A tryptophan in a helix near the N terminus is the most distinctive residue of this site on the target, a DUF3006 domain-containing protein from Bacillota. The rest of the site runs across several strands and loops, and the binder was a 120-residue nanobody (VHH).

Target sequence: MNNYWQTETPVVATSAKNVLRWFPKAGRLQVSLPDWTGGNGKTNPGKTVTLNVEALRESEDVEAARRIFREILESLE

Starting nanobody: EVQLVESGGGVVQPGRSLRLSCAASGFPISVYYMHWVRQAPGKGLEWIGWIVSKKLINYNPSLKSLVTISRDDSTNTLYLQMNSLRAEDTAIYYCARQVYGDDGSYIDYWGKGTLVTVSS

Co-folded model of the target and the binder:
Amino acid sequence: MNNYWQTETPVVATSAKNVLRWFPKAGRLQVSLPDWTGGNGKTNPGKTVTLNVEALRESEDVEAARRIFREILESLE
Amino acid sequence: EVQLVESGGGVVQPGRSLRLSCAASGFPISVYYMHWVRQAPGKGLEWIGWIVSKKLINYNPSLKSLVTISRDDSTNTLYLQMNSLRAEDTAIYYCARQVYGDDGSYIDYWGKGTLVTVSS
């Protein structure tokens, strides 16, 4: 079974603090800290949390989720 | 399908410069962290650097003065420029794609590598 992050190209938004990776077919939003380089030259991955949007859509708490994203979107106007 | 094909390796005299290419297909390099990594004979992997945009590039501090990573999004090609080559730069040079899974990131595709031999 192929992992969605290997087969689907995400829509990516990058900032100084976070990277967003949206996989519309899989219904996944990844939120990461940027990768960073340690003192010995090794690159370390930024921590990532993945939102399962399908699970949110099916939640009894879906209206709270919609409010969260609606307000975030308005903040980005 | 995802493919990474390095080229530009070969035998080169000490002190010379060399530019390696990594032709990518099956995905746009512009949306991924792309890496250069090398492996000298009998040694482990040594990370050279990554690029995620034309202005966001990071290098192994010990190699920073010797290398430059760039890319051409229109040809989907990643480059490694190496200057003032020395015998210790003899290695197989790989490009690699970083992806982010549910629990973090990792390299999911590597090129086959291109051999650079620095020899008089």

Every structure and binding effect described here was computed, not measured. Numbering is sequential along each chain and follows no antibody scheme.

In the starting model, the nanobody's CDR3 gathered Val99, Asp102 and Tyr106 around that tryptophan, Trp5. Binder Tyr33, Gln98 and Tyr100 met the target's loop residue Asp35, while framework Trp47 lay against target Thr37, Gly41 and Thr43. A script chose the mutations, and each variant was built on and compared with the baseline, meaning the best design up to that point.

Tyr32→Asn + Ser105→Met changed a CDR1 residue that grazed target Glu8, Thr9 and Pro10, and a CDR3 residue that grazed target Pro45. Relative to the baseline, the pair was predicted to be detrimental to binding. The complex could not be modelled reliably, so the contacts offered no explanation, and neither mutation could be singled out.

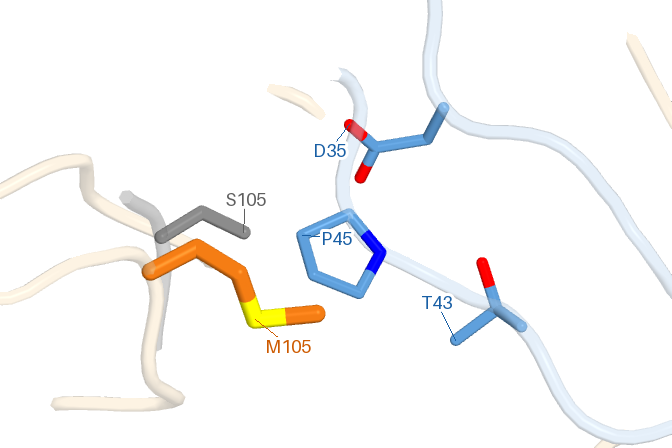
Ser105→Met is shown with the old side chain in gray, the new one in orange, and target Asp35, Thr43 and Pro45 in blue. Each close-up shows one of several predicted models, with close polar atoms joined by dashes; the discussion ignores those that don't recur across predictions.

Tyr106→Trp enlarged a CDR3 ring that both rested on target Trp5 and hydrogen-bonded to it. The prediction was that, if tested, it should come out behind the baseline. No dependable binding geometry emerged, though losing the hydroxyl or adding bulk could have spoiled the fit against Trp5.

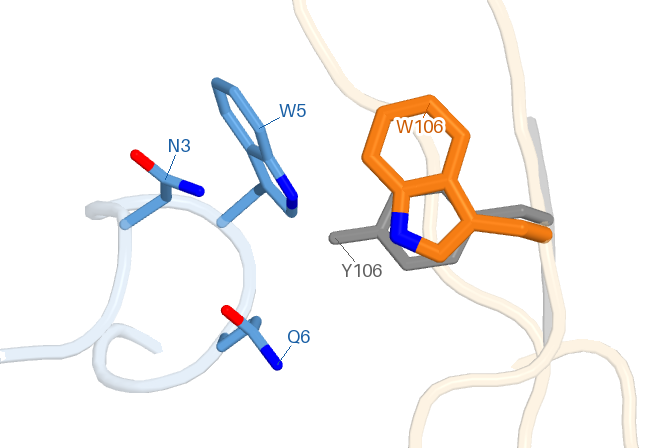
Tyr106→Trp is shown with target Asn3, Trp5 and Gln6.

Gln98→Phe replaced a CDR3 amide that hydrogen-bonded to target Asp35. With this mutation, the complex was expected to form less readily. The new ring's placement was uncertain, but phenylalanine has no side-chain donor to offer a carboxylate, which plausibly made it a poor neighbor.

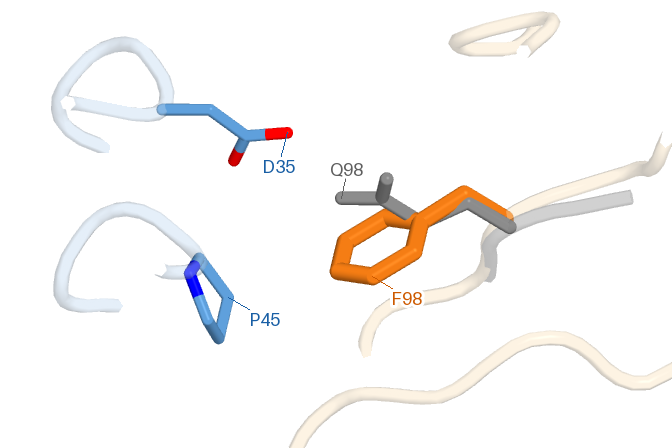
Gln98→Phe is shown with target Asp35 and Pro45.

Asp108→Ser shortened and neutralized a CDR3 residue lying against target Gln6. Its computed effect was to reduce binding. The model was too uncertain to read new contacts from; serine may simply have been too short to reach Gln6.

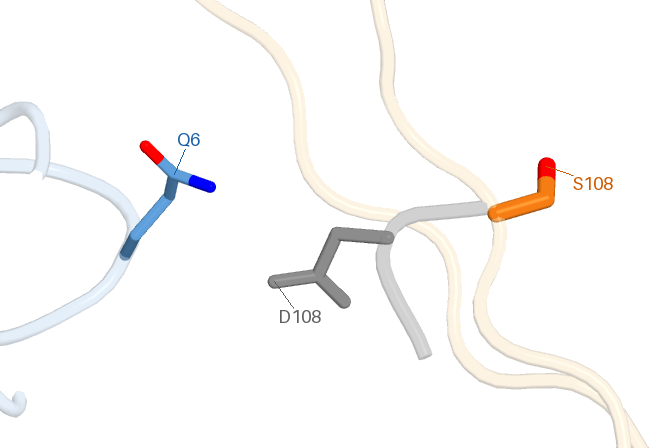
Asp108→Ser is shown with target Gln6.

Ser53→Thr + Gln98→Arg altered a CDR2 serine with no consistent target contact, along with the glutamine bonded to target Asp35. The pair rendered the nanobody a more potent binder in the prediction and became the baseline. Thr53 now rested on target Thr14, while Arg98 only brushed target Asp35 and Pro45. The added methyl group may have improved packing, and a positive charge should suit a nearby aspartate, but neither mutation was tried alone.

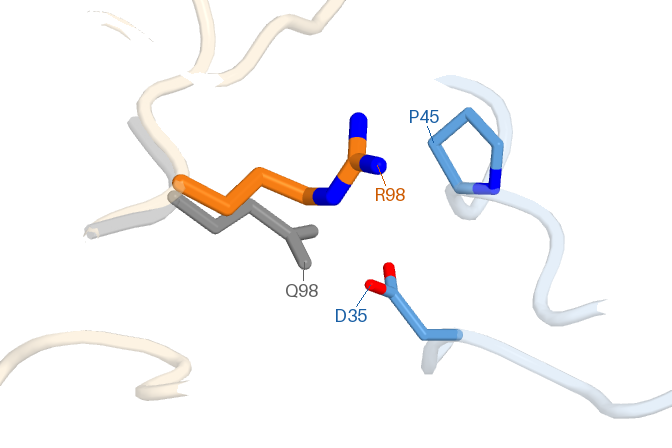
Gln98→Arg is shown with target Asp35 and Pro45.

Val52→Leu lengthened a CDR2 side chain that made no lasting contact with the target. It was judged likely to benefit binding and was carried forward. Leu52 reached Thr14 and Val19 on the target's strands, and binder Tyr100 gained packing against target Pro45 and Thr48. The extra carbon probably let a nonpolar side chain span a gap that valine had left open.

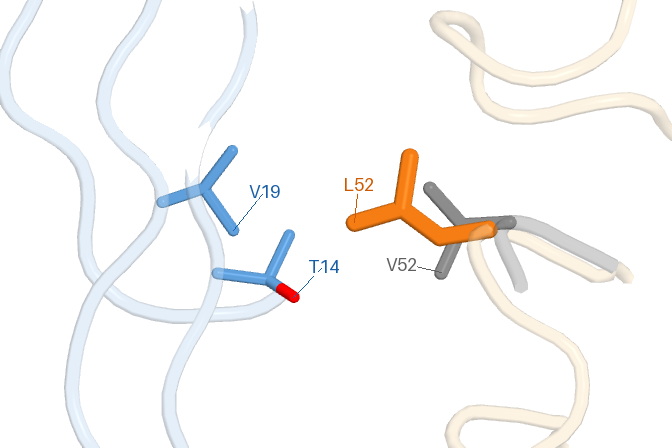
Val52→Leu is shown with target Thr14 and Val19.

Tyr100→His + Tyr106→Ser exchanged two CDR3 tyrosines. Tyr100 had packed against target Arg21, Pro45 and Thr48, hydrogen-bonded to Asp35 and made a backbone hydrogen bond to Gln30, while Tyr106 had bonded to target Trp5. In a test, this variant would be expected to finish far behind the baseline. His100 kept both hydrogen bonds and lay against Arg21 and Asp35, but no longer against Pro45 or Thr48, and Ser106 lost hold of Trp5. Either smaller side chain could have been responsible.

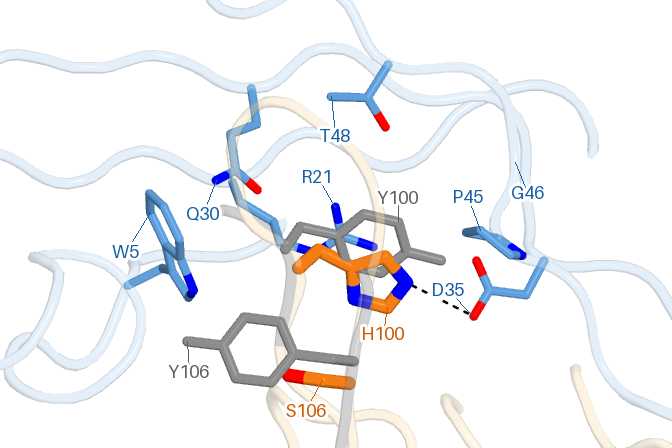
Tyr100→His + Tyr106→Ser is shown with target Trp5, Arg21, Gln30, Asp35, Pro45 and Thr48.

Gly101→Val added a branched side chain where CDR3 only skimmed target Trp5. The complex was predicted to form much less readily. Val101 did pack against Trp5, but its neighbor Asp102 gave up its contacts with target Tyr4 and Trp5 and bonded to target Thr50. The new contact apparently came at the cost of rearranging the loop.

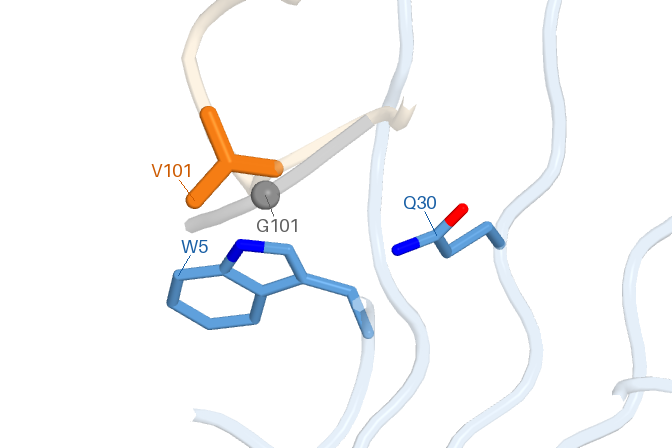
Gly101→Val is shown with target Trp5 and Gln30.

Tyr100→Phe removed just the hydroxyl from the tyrosine that bonded to target Asp35. What this did to modelled binding was reduce it sharply. Phe100 retained target Arg21 and Gln30 but lost the Asp35 bond and the packing on Pro45 and Thr48, and binder Trp47 and Trp50 lost contacts too. A new salt bridge from binder Arg98 to Asp35 did not compensate. The hydroxyl probably both engaged the carboxylate and held the ring in place.

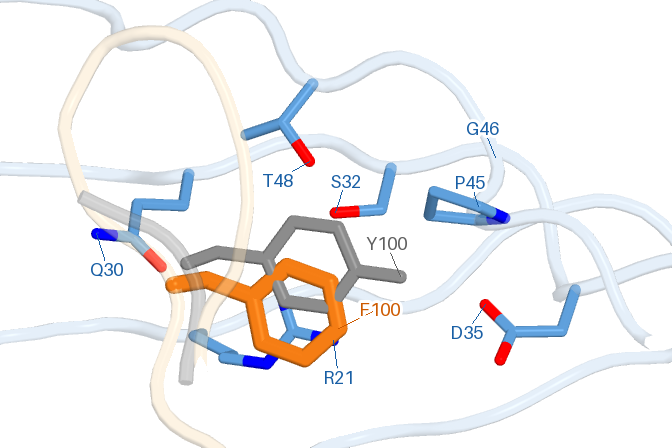
Tyr100→Phe is shown with target Arg21, Gln30, Asp35, Pro45 and Thr48.

Gly101→Pro put a rigid ring in place of the flexible glycine at the edge of target Trp5. It left the nanobody far less potent in predicted binding. Pro101 settled on Trp5, while binder Asp102 moved off it and onto target Thr50. This resembled the valine result, suggesting that the loop needed glycine's small size or backbone freedom.

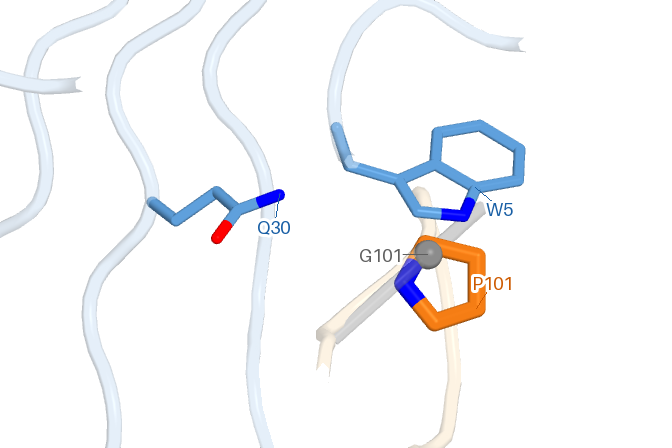
Gly101→Pro is shown with target Trp5 and Gln30.

Tyr100→Asn + Tyr106→Val removed the aromatic side chains that bonded to target Asp35 and Trp5, respectively. The pair was predicted to be highly detrimental to binding. Asn100 kept target Arg21 and Gln30 and hydrogen-bonded to Ser32 and Thr48 in place of Asp35. Val106 found no regular partner, and binder Tyr33 also let go of Asp35. The new polar bonds seemingly could not replace the old contacts, though the two mutations' shares were unresolved.

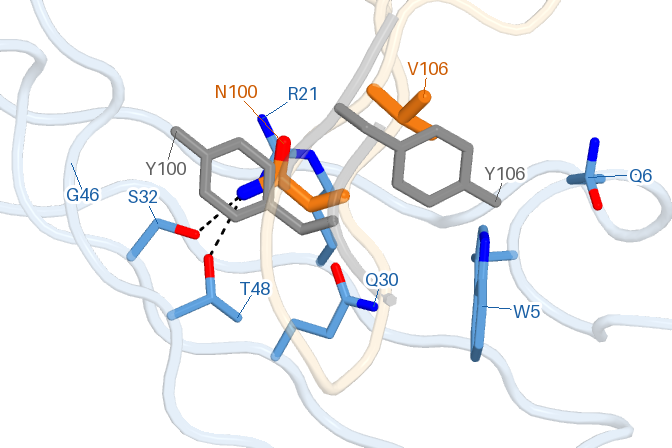
Tyr100→Asn + Tyr106→Val is shown with target Trp5, Gln6, Arg21, Gln30, Ser32 and Thr48.

Gly101→Gln placed a flexible polar side chain at the position that lightly touched target Trp5. If tested, it should fall well behind the baseline, according to the calculation. Gln101 lay on Trp5, and binder Asp102 again traded that residue for target Thr50. With branched, cyclic and polar replacements behaving alike, the likely problem was having a side chain here at all.

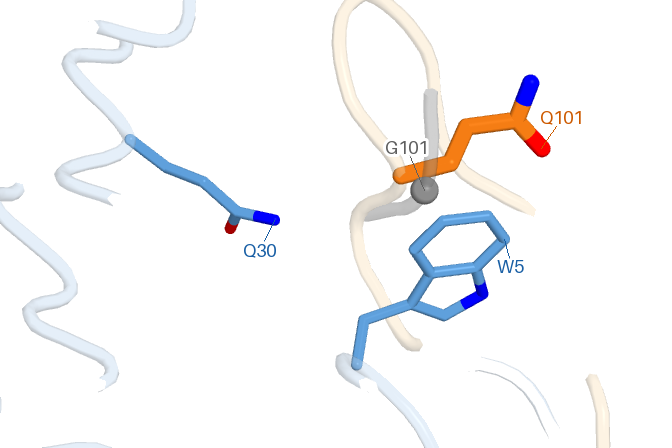
Gly101→Gln is shown with target Trp5 and Gln30.

Leu52→Tyr + Gly101→Val changed the CDR2 leucine resting on target Thr14 and Val19, plus the glycine beside Trp5. The resulting complex was expected to form far less readily. Tyr52 kept Val19, lost Thr14 and hydrogen-bonded to target Arg21. Val101 sat on Trp5, and binder Asp102 switched its hydrogen bond from target Tyr4 to Thr50. Since Gly101→Val was very costly alone, this said little about tyrosine at 52.

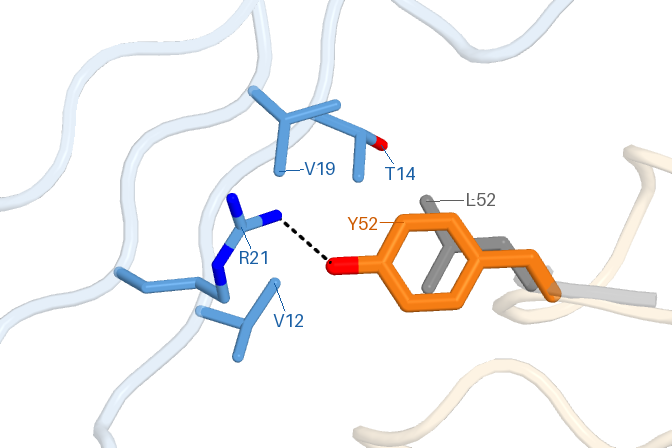
Leu52→Tyr is shown with target Val12, Thr14, Val19 and Arg21.

Tyr33→Phe + Asn58→Gln involved a CDR1 tyrosine that packed against target Asp35 and bonded to its backbone, and a CDR2 asparagine bonded to target Thr37. The computed effect was a large reduction in binding. Phe33 kept the packing without the hydrogen bond, while Gln58 kept the Thr37 bond and also reached that residue's backbone. Binder Tyr100 slipped off target Pro45 and Thr48. The missing hydroxyl was a reasonable suspect, but the longer glutamine could also have shifted the interface.

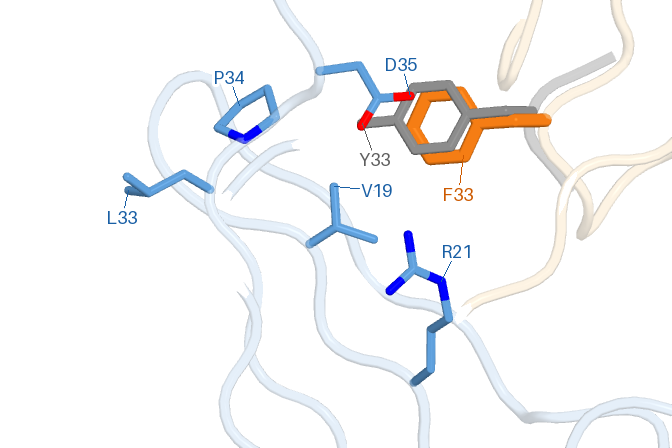
Tyr33→Phe is shown with target Val19, Arg21, Leu33, Pro34 and Asp35.

Ile107→Met swapped a CDR3 residue that had no persistent target contact. It made the nanobody a more potent binder in the model and joined the baseline. Met107 did not engage the target either, but binder His35 gained packing on target Thr43 and binder Arg98 formed a salt bridge with target Asp35, while Tyr100 lost target Thr48. The benefit was presumably indirect, perhaps because an unbranched side chain let CDR3 settle differently.

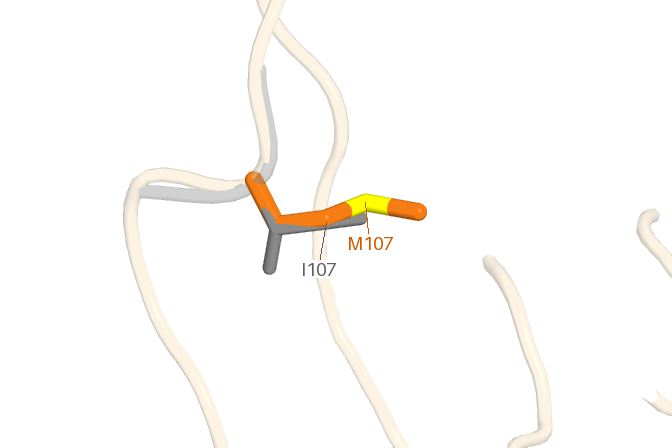
Ile107→Met is shown with no target residue close enough to be drawn.

Tyr100→Phe was then made on the Met107 baseline, where the tyrosine lay against target Arg21 and Pro45 and bonded to Gln30 and Asp35. It was predicted to be strongly detrimental to binding. Phe100 held on to Arg21 and Gln30 but lost Asp35 and Pro45, pointing to the hydroxyl's importance in a second background.

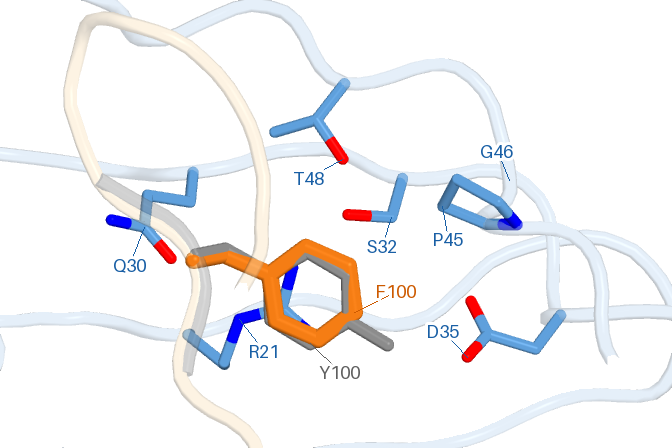
Tyr100→Phe is shown with target Arg21, Gln30, Ser32, Asp35, Pro45 and Thr48.

The best design overall carried Val52→Leu + Ser53→Thr + Gln98→Arg + Ile107→Met. It was predicted to bind far better than the starting nanobody, and its interface was modelled with confidence.

Final nanobody: EVQLVESGGGVVQPGRSLRLSCAASGFPISVYYMHWVRQAPGKGLEWIGWILTKKLINYNPSLKSLVTISRDDSTNTLYLQMNSLRAEDTAIYYCARRVYGDDGSYMDYWGKGTLVTVSS

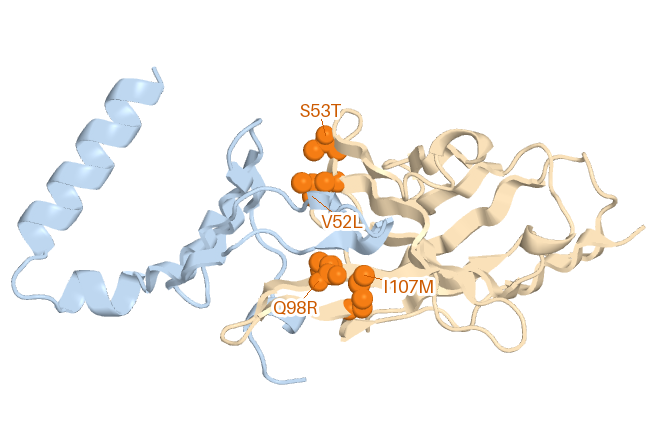
The whole final complex is shown with the target in pale blue, the binder in pale orange and the side chains that differ from the start as orange spheres.

For this target, the predictions favored a binder that held both Asp35 and Trp5. Around target Asp35, that meant above all a tyrosine at binder position 100, hydroxyl included. Tyr33 bonding to the aspartate's backbone and Arg98 pairing with its charge completed the group, although the evidence for those two came from paired mutations. Around target Trp5 and Gln6, the preferred residues were Tyr106 and Asp108, with a glycine at 101 that apparently let Asp102 stay against target Tyr4 and Trp5.

Elsewhere, the models favored a medium-sized nonpolar leucine at 52, accompanied by Thr53, against target Thr14, and methionine at 107 away from direct contact. Binder Trp47 and Trp50, never varied, joined Asn58 in covering the target's stretch from Thr37 to Thr43. The predictions argued against a side chain at 101, phenylalanine at 98 or 100, tryptophan at 106 and serine at 108. They also cautioned against judging a mutation by the contact it added without checking what its neighbors lost.